Student: The target is a type II toxin-antitoxin system RelE/ParE family toxin: MKVIEWLGSSRADVRAFPEYARIEAGWQLELVQRGDDPDDWKPMQIVGAGVREIRVREASGAFRVIYLATLEDRVLVLHAFQKKTQATSKKDLDLAAQRLKRWKAER

The starting binder is a nanobody: QVQLQESGGGLVQAGGSLRLSCTTSGFIFSIYVISWFRQAPGEEREFVGAIKFYSITTYYADSVKGRFTISRDNAKNTFYLQMNSLKTEDTAVYYCAALLLGKKLSFEPSDYAYWGQGTQVTVSS

Structure prediction before any mutation:
């Protein structure tokens, strides 16, 4: 089972989700740790190859977890946030991309 | 352990509407998905629709899309199946069932751990 590596504030951001969204996101990430796909996700190639976005819909809003799961031994969580518009904002995409770029450079 | 209890079944004319309820109790935070299944005499249980416990995401069988809607009332721990534009082929015993956390999303009856006792829906022509 892959371990989760949390980049930047991503762990705290998931923990700050409303309770139901937090539990759902945690379960979806556990599926990814097992090598399975989340129930609802989309590719996020603009952030990087192999990057995906887990999609969680909860009564208070839409929540997203951007992650990289192509690594053999870990799931890299790049960013977590509540979606404010139909499209994922440039700010959120740029943060995820910046965290991934930094992570790759430090290896 | 989780308990599920359906209510709201009955006799309704074709074209009519009926709302079923599924009240959950016990260790409900172990629930991942609440689904409705139905079974006509001599047939296997058939998936009708589902809702994720920790989200608002819903799924429907093609045969009921646009006619049936699942909703919930968190204050009452109750899930509803609103059935509109009912047809005689909707006649069945309707069950609610719980898929537990720890399982992948599935609409197969054999994957569901807890079941209600069922409620009869009869649609007359």
């Amino acid at each position: 089972m892959k371990v989760i590596e949390w980049l930047g504030s991503s762990r705290a951001d998931v923990r700050a989700f409303p309770e139901y969204a937090r539990i759902e996101a945690g379960w979806q990430l556990e599926l990814v740790q097992r090598g399975d796909d989340p129930d609802d996700w989309k590719p996020m190639q603009i952030v990087g190859a192999g990057v995906r976005e887990i999609r969680v819909r909860e009564a208070s809003g839409a929540f997203r977890v951007i992650y990289l799961a192509t690594l053999e031994d870990r799931v890299l969580v790049l960013h977590a946030f509540q979606k404010k518009t139909q499209a994922t904002s440039k700010k959120d995409l740029d943060l995820a991309a910046q965290r991934l770029k930094r992570w790759k450079a430090e290896r | 352990q989780v308990q599920l209890q359906e209510s709201g079944g009955g006799l309704v004319q074709a074209g009519g509407s009926l709302r079923l309820s599924c009240t959950t109790s016990g260790f409900i935070f172990s629930i991942y998905v609440i689904s409705w299944f139905r079974q006509a005499p001599g047939e296997e249980r058939e998936f009708v629709g589902a809702i994720k416990f920790y989200s608002i995401t819903t799924y429907y069988a093609d045969s009921v899309k646009g006619r049936f809607t699942i909703s919930r009332d968190n204050a009452k721990n109750t899930f509803y199946l609103q059935m509109n534009s009912l047809k005689t082929e909707d006649t069945a015993v309707y069950y609610c069932a719980a898929l537990l956390l720890g399982k992948k999303l599935s609409f197969e009856p054999s994957d569901y751990a807890y079941w209600g006792q069922g409620t009869q829906v009869t649609v007359s022509s």

Where do they meet?

Tutor: Mainly along a target helix bearing Tyr20, Glu24 and Trp27, a loop containing Asp39, and a strand containing Arg57. Numbering is sequential along each chain, with no antibody scheme. The structures and binding effects may be plausible, but all are computed, not measured.

Student: What happens with arginine in place of the binder's Phe29, phenylalanine in place of Leu101 and arginine in place of Lys103?

Tutor: This design scores above the start and is carried forward. In CDR1, position 29 trades packing against target Tyr20 for a salt bridge with Glu19. In CDR3, Phe101 keeps leucine's contact with target Trp27 and also reaches Ile23, while position 103 still only grazes Trp27. No single replacement can take the credit.

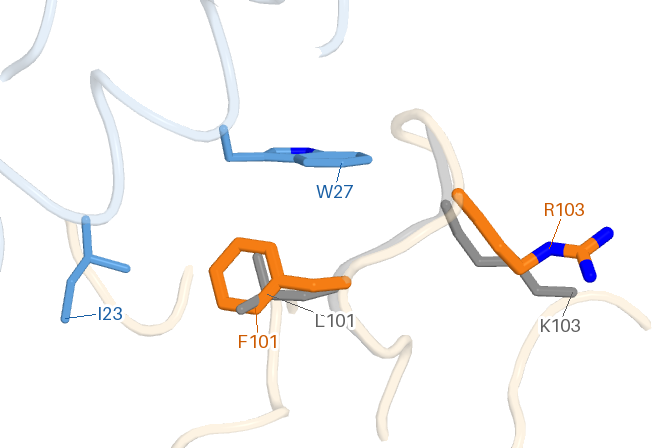
Phenylalanine replacing Leu101 and arginine replacing Lys103, with old side chains gray, new ones orange, and target Ile23 and Trp27 blue. These views use one predicted model apiece and draw its polar contacts as dashes; only those that persist from model to model count as bonds in the text.

Student: And histidine in place of Tyr32, glutamine in place of Phe53 and leucine in place of Phe101?

Tutor: They are predicted to weaken binding relative to the best design so far. His32 retains tyrosine's packing with target Trp27 and hydrogen bond to Asp39, and position 53 still just brushes Tyr20. Leu101 loses target Ile23, though that need not be the cause.

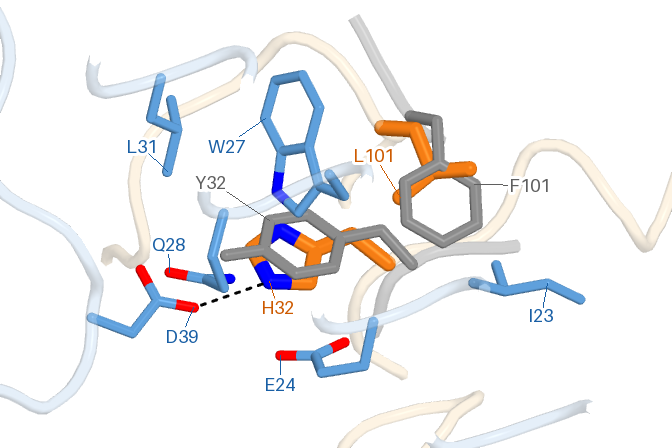
Histidine replacing Tyr32 and leucine replacing Phe101, near target Ile23, Trp27 and Asp39.

Student: What about aspartate in place of Thr57?

Tutor: It is predicted to strengthen binding, and it stays. This CDR2 threonine hardly meets target Arg57, whereas aspartate forms a salt bridge with it. Pairing the charges apparently outweighs losing a hydrogen bond from binder Ser55 to that arginine's backbone.

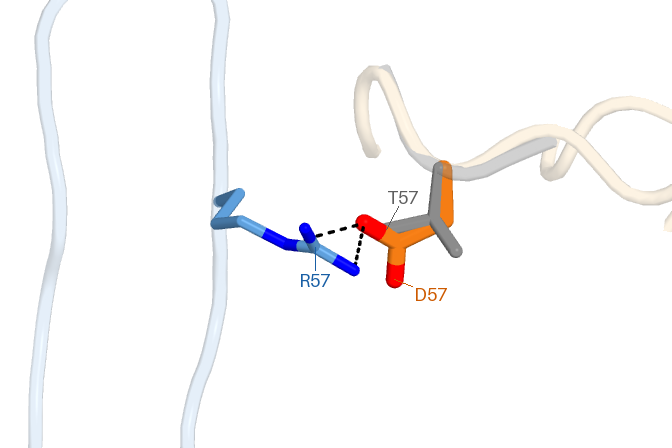
Aspartate replacing binder Thr57, beside target Arg57.

Student: Threonine in place of Tyr54, tyrosine in place of Ser55 and tyrosine in place of Leu105?

Tutor: That scores far below the best design so far. Beforehand, Tyr54 rests against target Tyr20 and Ile23, Ser55 skims Arg57, and Leu105 lies against Asp39. The variant cannot be placed reliably, so its contacts are unknown.

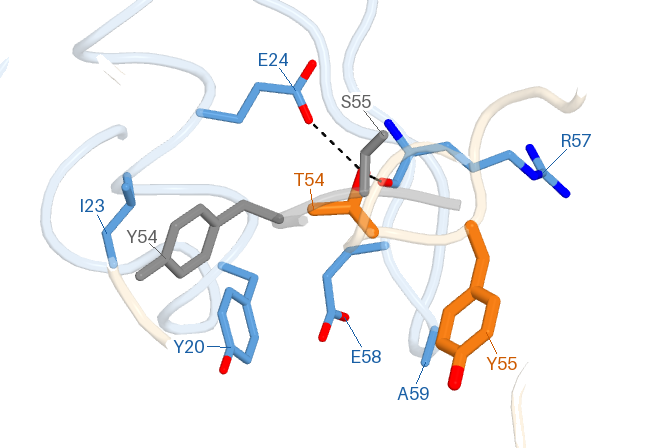
Threonine replacing Tyr54 and tyrosine replacing Ser55, near target Tyr20, Ile23 and Arg57.

Student: How does methionine in place of Ile56 fare?

Tutor: It is expected to give a much weaker binder. Ile56, in CDR2, packs against target Arg57, Glu58 and Ala59, and its backbone hydrogen bonds to that of Arg57. Methionine holds no lasting contact, suggesting that isoleucine's branched shape seats the loop against the strand.

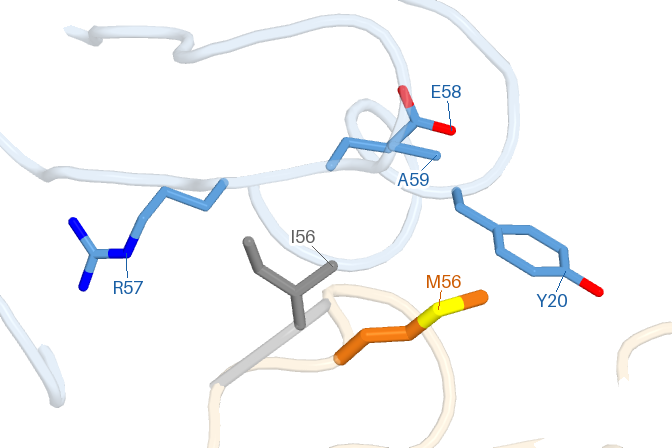
Methionine replacing Ile56, near target Arg57, Glu58 and Ala59.

Student: Phenylalanine in place of Tyr32, leucine in place of Tyr54 and tyrosine in place of Ile56?

Tutor: Together they are predicted to weaken binding sharply. No dependable arrangement emerges. Phe32 lacks the hydroxyl that probably bonds to target Asp39, and the other replacements may disturb packing on the helix and strand.

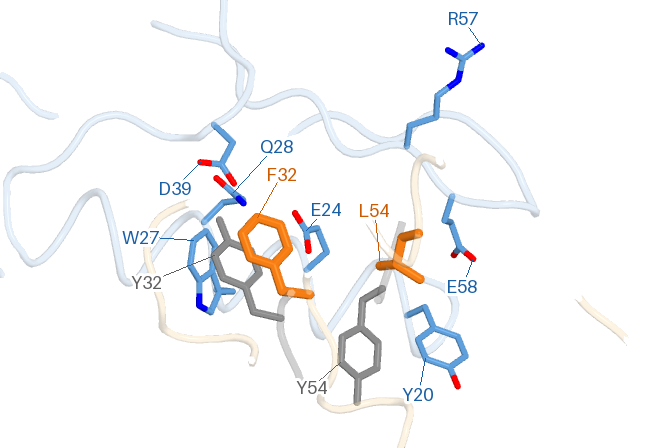
Leucine replacing Tyr54 and phenylalanine replacing Tyr32, near target Tyr20, Trp27 and Asp39.

Student: What of isoleucine in place of Tyr54, isoleucine in place of Arg103 and arginine in place of Leu105?

Tutor: The design scores far below the best so far. Its placement is uncertain. Since Arg103 scarcely touches the target, losing the packing of Tyr54 or Leu105 seems the likelier cause.

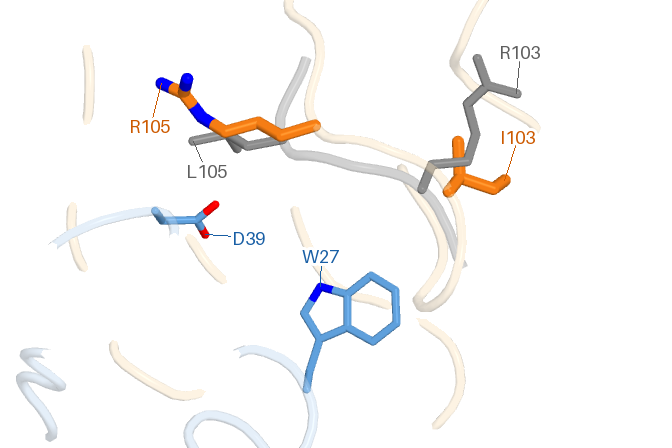
Arginine replacing Leu105 and isoleucine replacing Arg103, overlaid on the earlier pose near target Trp27 and Asp39.

Student: Serine in place of Asp57, with glutamate in place of both Leu100 and Pro109?

Tutor: This is expected to be a weaker binder. Neutral serine gives up the salt bridge to target Arg57, a plausible reason. Positions 100 and 109 have no stable target contact before or after.

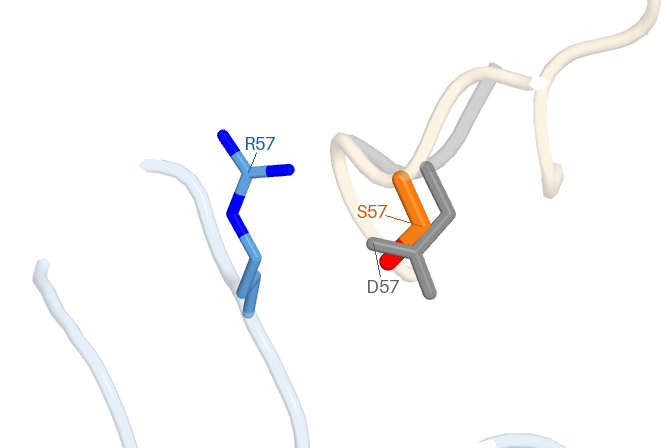
Serine replacing binder Asp57, beside target Arg57.

Student: Suppose we have isoleucine in place of Tyr32, methionine in place of Lys52, leucine in place of Phe53 and arginine in place of Ile56?

Tutor: That is predicted to weaken binding greatly. There is no trustworthy structure, but uncharged methionine cannot reproduce Lys52's salt bridges with target Glu24 and Asp39. The contacts of Tyr32 and Ile56 are also at risk, so blame cannot be assigned.

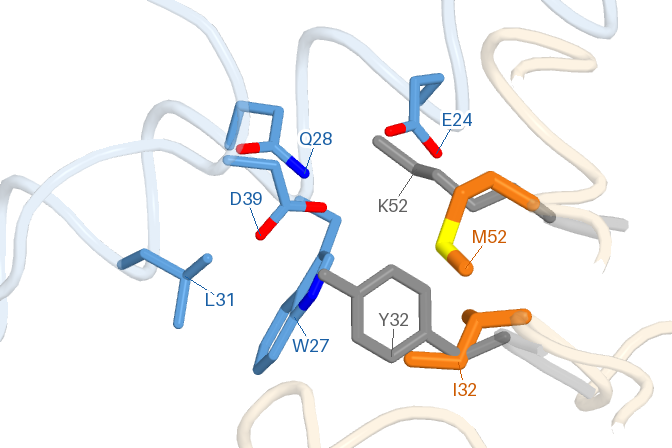
Isoleucine replacing Tyr32 and methionine replacing Lys52, overlaid on the earlier pose near target Glu24, Trp27 and Asp39.

Student: Tryptophan in place of Tyr32, methionine in place of Tyr54, asparagine in place of Gly102 and glutamine in place of Arg103?

Tutor: A much weaker binder is expected. Both tyrosines ordinarily lie against the target helix, and Gly102's backbone hydrogen bonds to target Arg34. The new shapes may fit poorly, but their contacts are unresolved.

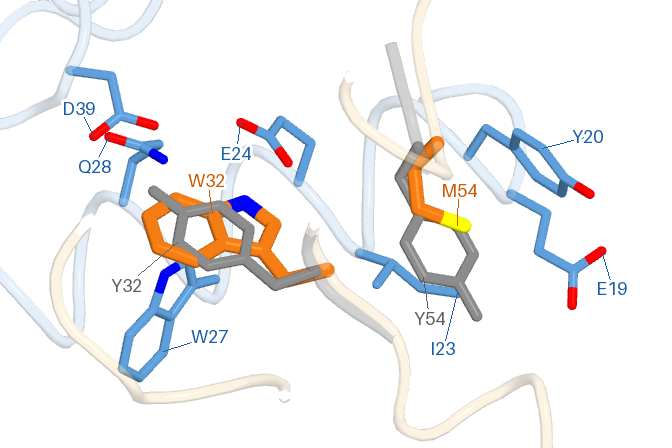
Methionine replacing Tyr54 and tryptophan replacing Tyr32, overlaid on the earlier pose near target Tyr20, Trp27 and Asp39.

Student: And asparagine in place of Ile56?

Tutor: It scores far below the best design so far. Asparagine only brushes target Arg57, losing the packing and the backbone hydrogen bond. Considered alongside methionine, this suggests that both shape and hydrophobicity matter here.

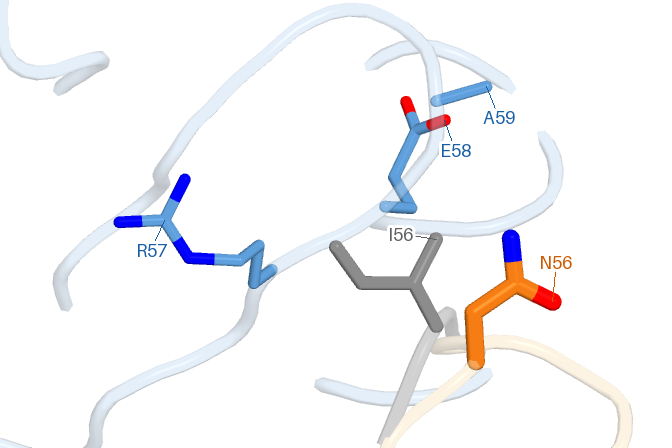
Asparagine replacing Ile56, near target Arg57, Glu58 and Ala59.

Student: Glycine in place of Arg29, threonine in place of Asp57, and lysine in place of both Arg103 and Ser110?

Tutor: These are predicted to weaken binding substantially. The salt bridges to target Glu19 and Arg57 both disappear, and either loss could matter. Position 103 still grazes target Trp27, and 110 has no steady partner.

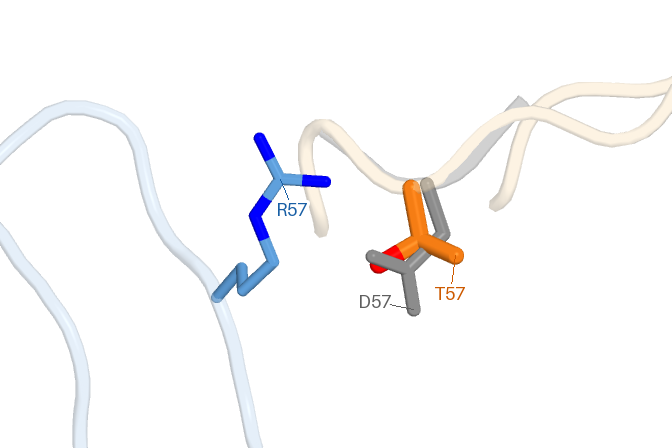
Threonine replacing binder Asp57, beside target Arg57.

Student: What about glycine in place of Arg29, leucine in place of Phe101 and lysine in place of Arg103?

Tutor: This scores about level with the best design so far, which stays. Contacts with target Glu19 and Ile23 vanish at little apparent cost, so they do not readily explain the first design's gain. The previous design's drop now points toward position 57, although Lys110 may contribute.

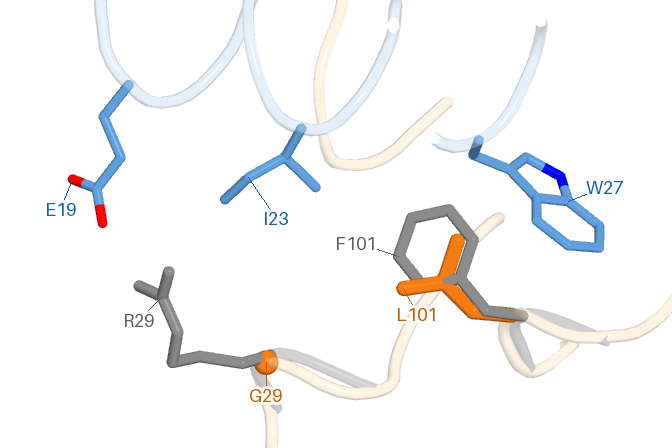
Leucine replacing Phe101 and glycine replacing Arg29, near target Glu19, Ile23 and Trp27.

Student: Phenylalanine in place of Leu105?

Tutor: That is expected to be a far weaker binder. Either side chain at this CDR3 position packs against target Asp39, so the contacts leave the drop unexplained. Perhaps the rigid ring fits less comfortably.

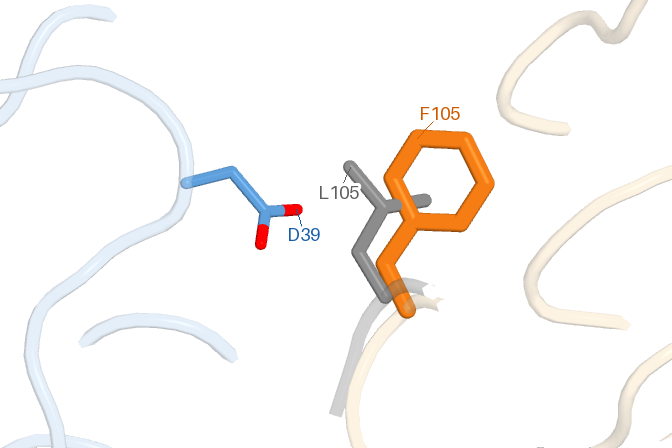
Phenylalanine replacing Leu105, beside target Asp39.

Student: Phenylalanine in place of Tyr32, proline in place of Phe53, isoleucine in place of Gly102 and asparagine in place of Arg103?

Tutor: The combination scores far below the best design so far. With no reliable placement, the causes are guesses: the missing Tyr32 hydroxyl, proline constraining CDR2, or isoleucine crowding target Arg34.

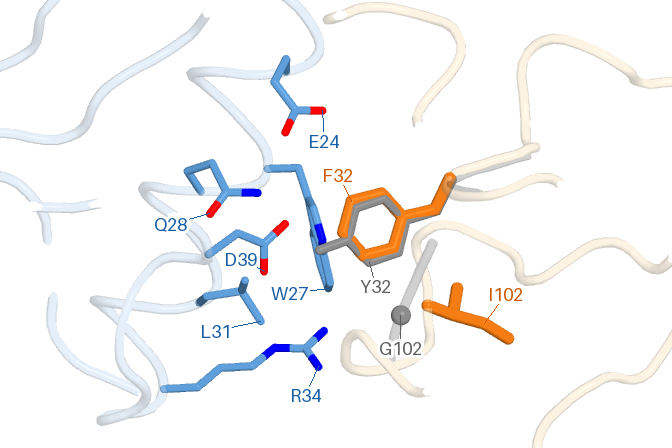
Phenylalanine replacing Tyr32 and isoleucine replacing Gly102, overlaid on the earlier pose near target Trp27, Arg34 and Asp39.

Student: Arginine in place of Tyr32, phenylalanine in place of Tyr54, tryptophan in place of Asp57 and alanine in place of Phe101?

Tutor: They are predicted to weaken binding severely. The new contacts are uncertain, but two rings that meet target Trp27 are gone, as is the charge that pairs with target Arg57.

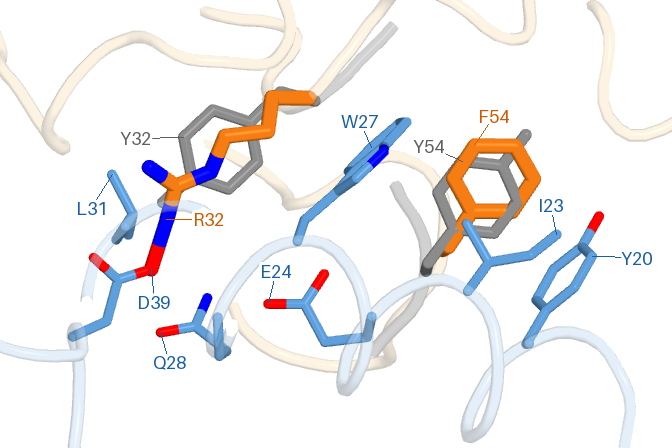
Phenylalanine replacing Tyr54 and arginine replacing Tyr32, near target Tyr20, Trp27 and Asp39.

Student: Methionine in place of Leu99, alanine in place of Gly102, serine in place of Glu108 and glutamate in place of Pro109?

Tutor: This scores above the best design so far and is kept. Ala102 preserves the backbone hydrogen bond to target Arg34, and the other three CDR3 positions have no persistent target contact either way. The contacts do not explain the gain; a better-shaped loop is one possibility.

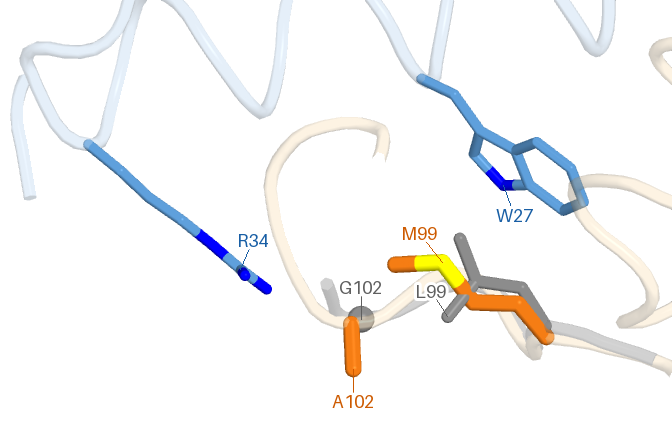
Alanine replacing Gly102 and methionine replacing Leu99, with target Trp27 and Arg34.

Student: Which design is best overall?

Tutor: That one, carrying Arg29, Asp57, Met99, Phe101, Ala102, Arg103, Ser108 and Glu109. It scores far above the start, with a confidently predicted interface: QVQLQESGGGLVQAGGSLRLSCTTSGFIRSIYVISWFRQAPGEEREFVGAIKFYSIDTYYADSVKGRFTISRDNAKNTFYLQMNSLKTEDTAVYYCAAMLFARKLSFSESDYAYWGQGTQVTVSS

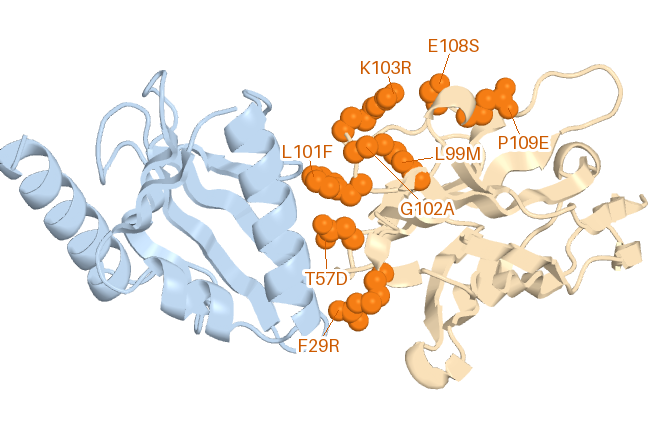
The final complex, with the target pale blue, the binder pale orange and side chains differing from the start as orange spheres.

Student: So what does this target want from a binder?

Tutor: The predictions favor branched, hydrophobic Ile56 against the target strand, negatively charged Asp57 opposite target Arg57, and Leu105 against target Asp39. Single replacements support these three.

Less directly, they favor positive Lys52 between target Glu24 and Asp39, and aromatic Tyr32 and Tyr54 on the helix, with Tyr32 hydrogen bonding to target Gln28 and Asp39. A small residue seems to suit position 102. Arg29 pairs with target Glu19, and Phe101 ends up against target Trp27, Glu30 and Leu31, but both appear more negotiable.

Avoid methionine or asparagine at 56, phenylalanine at 105, losing the charge at 57, and replacing several of the central contact residues at once.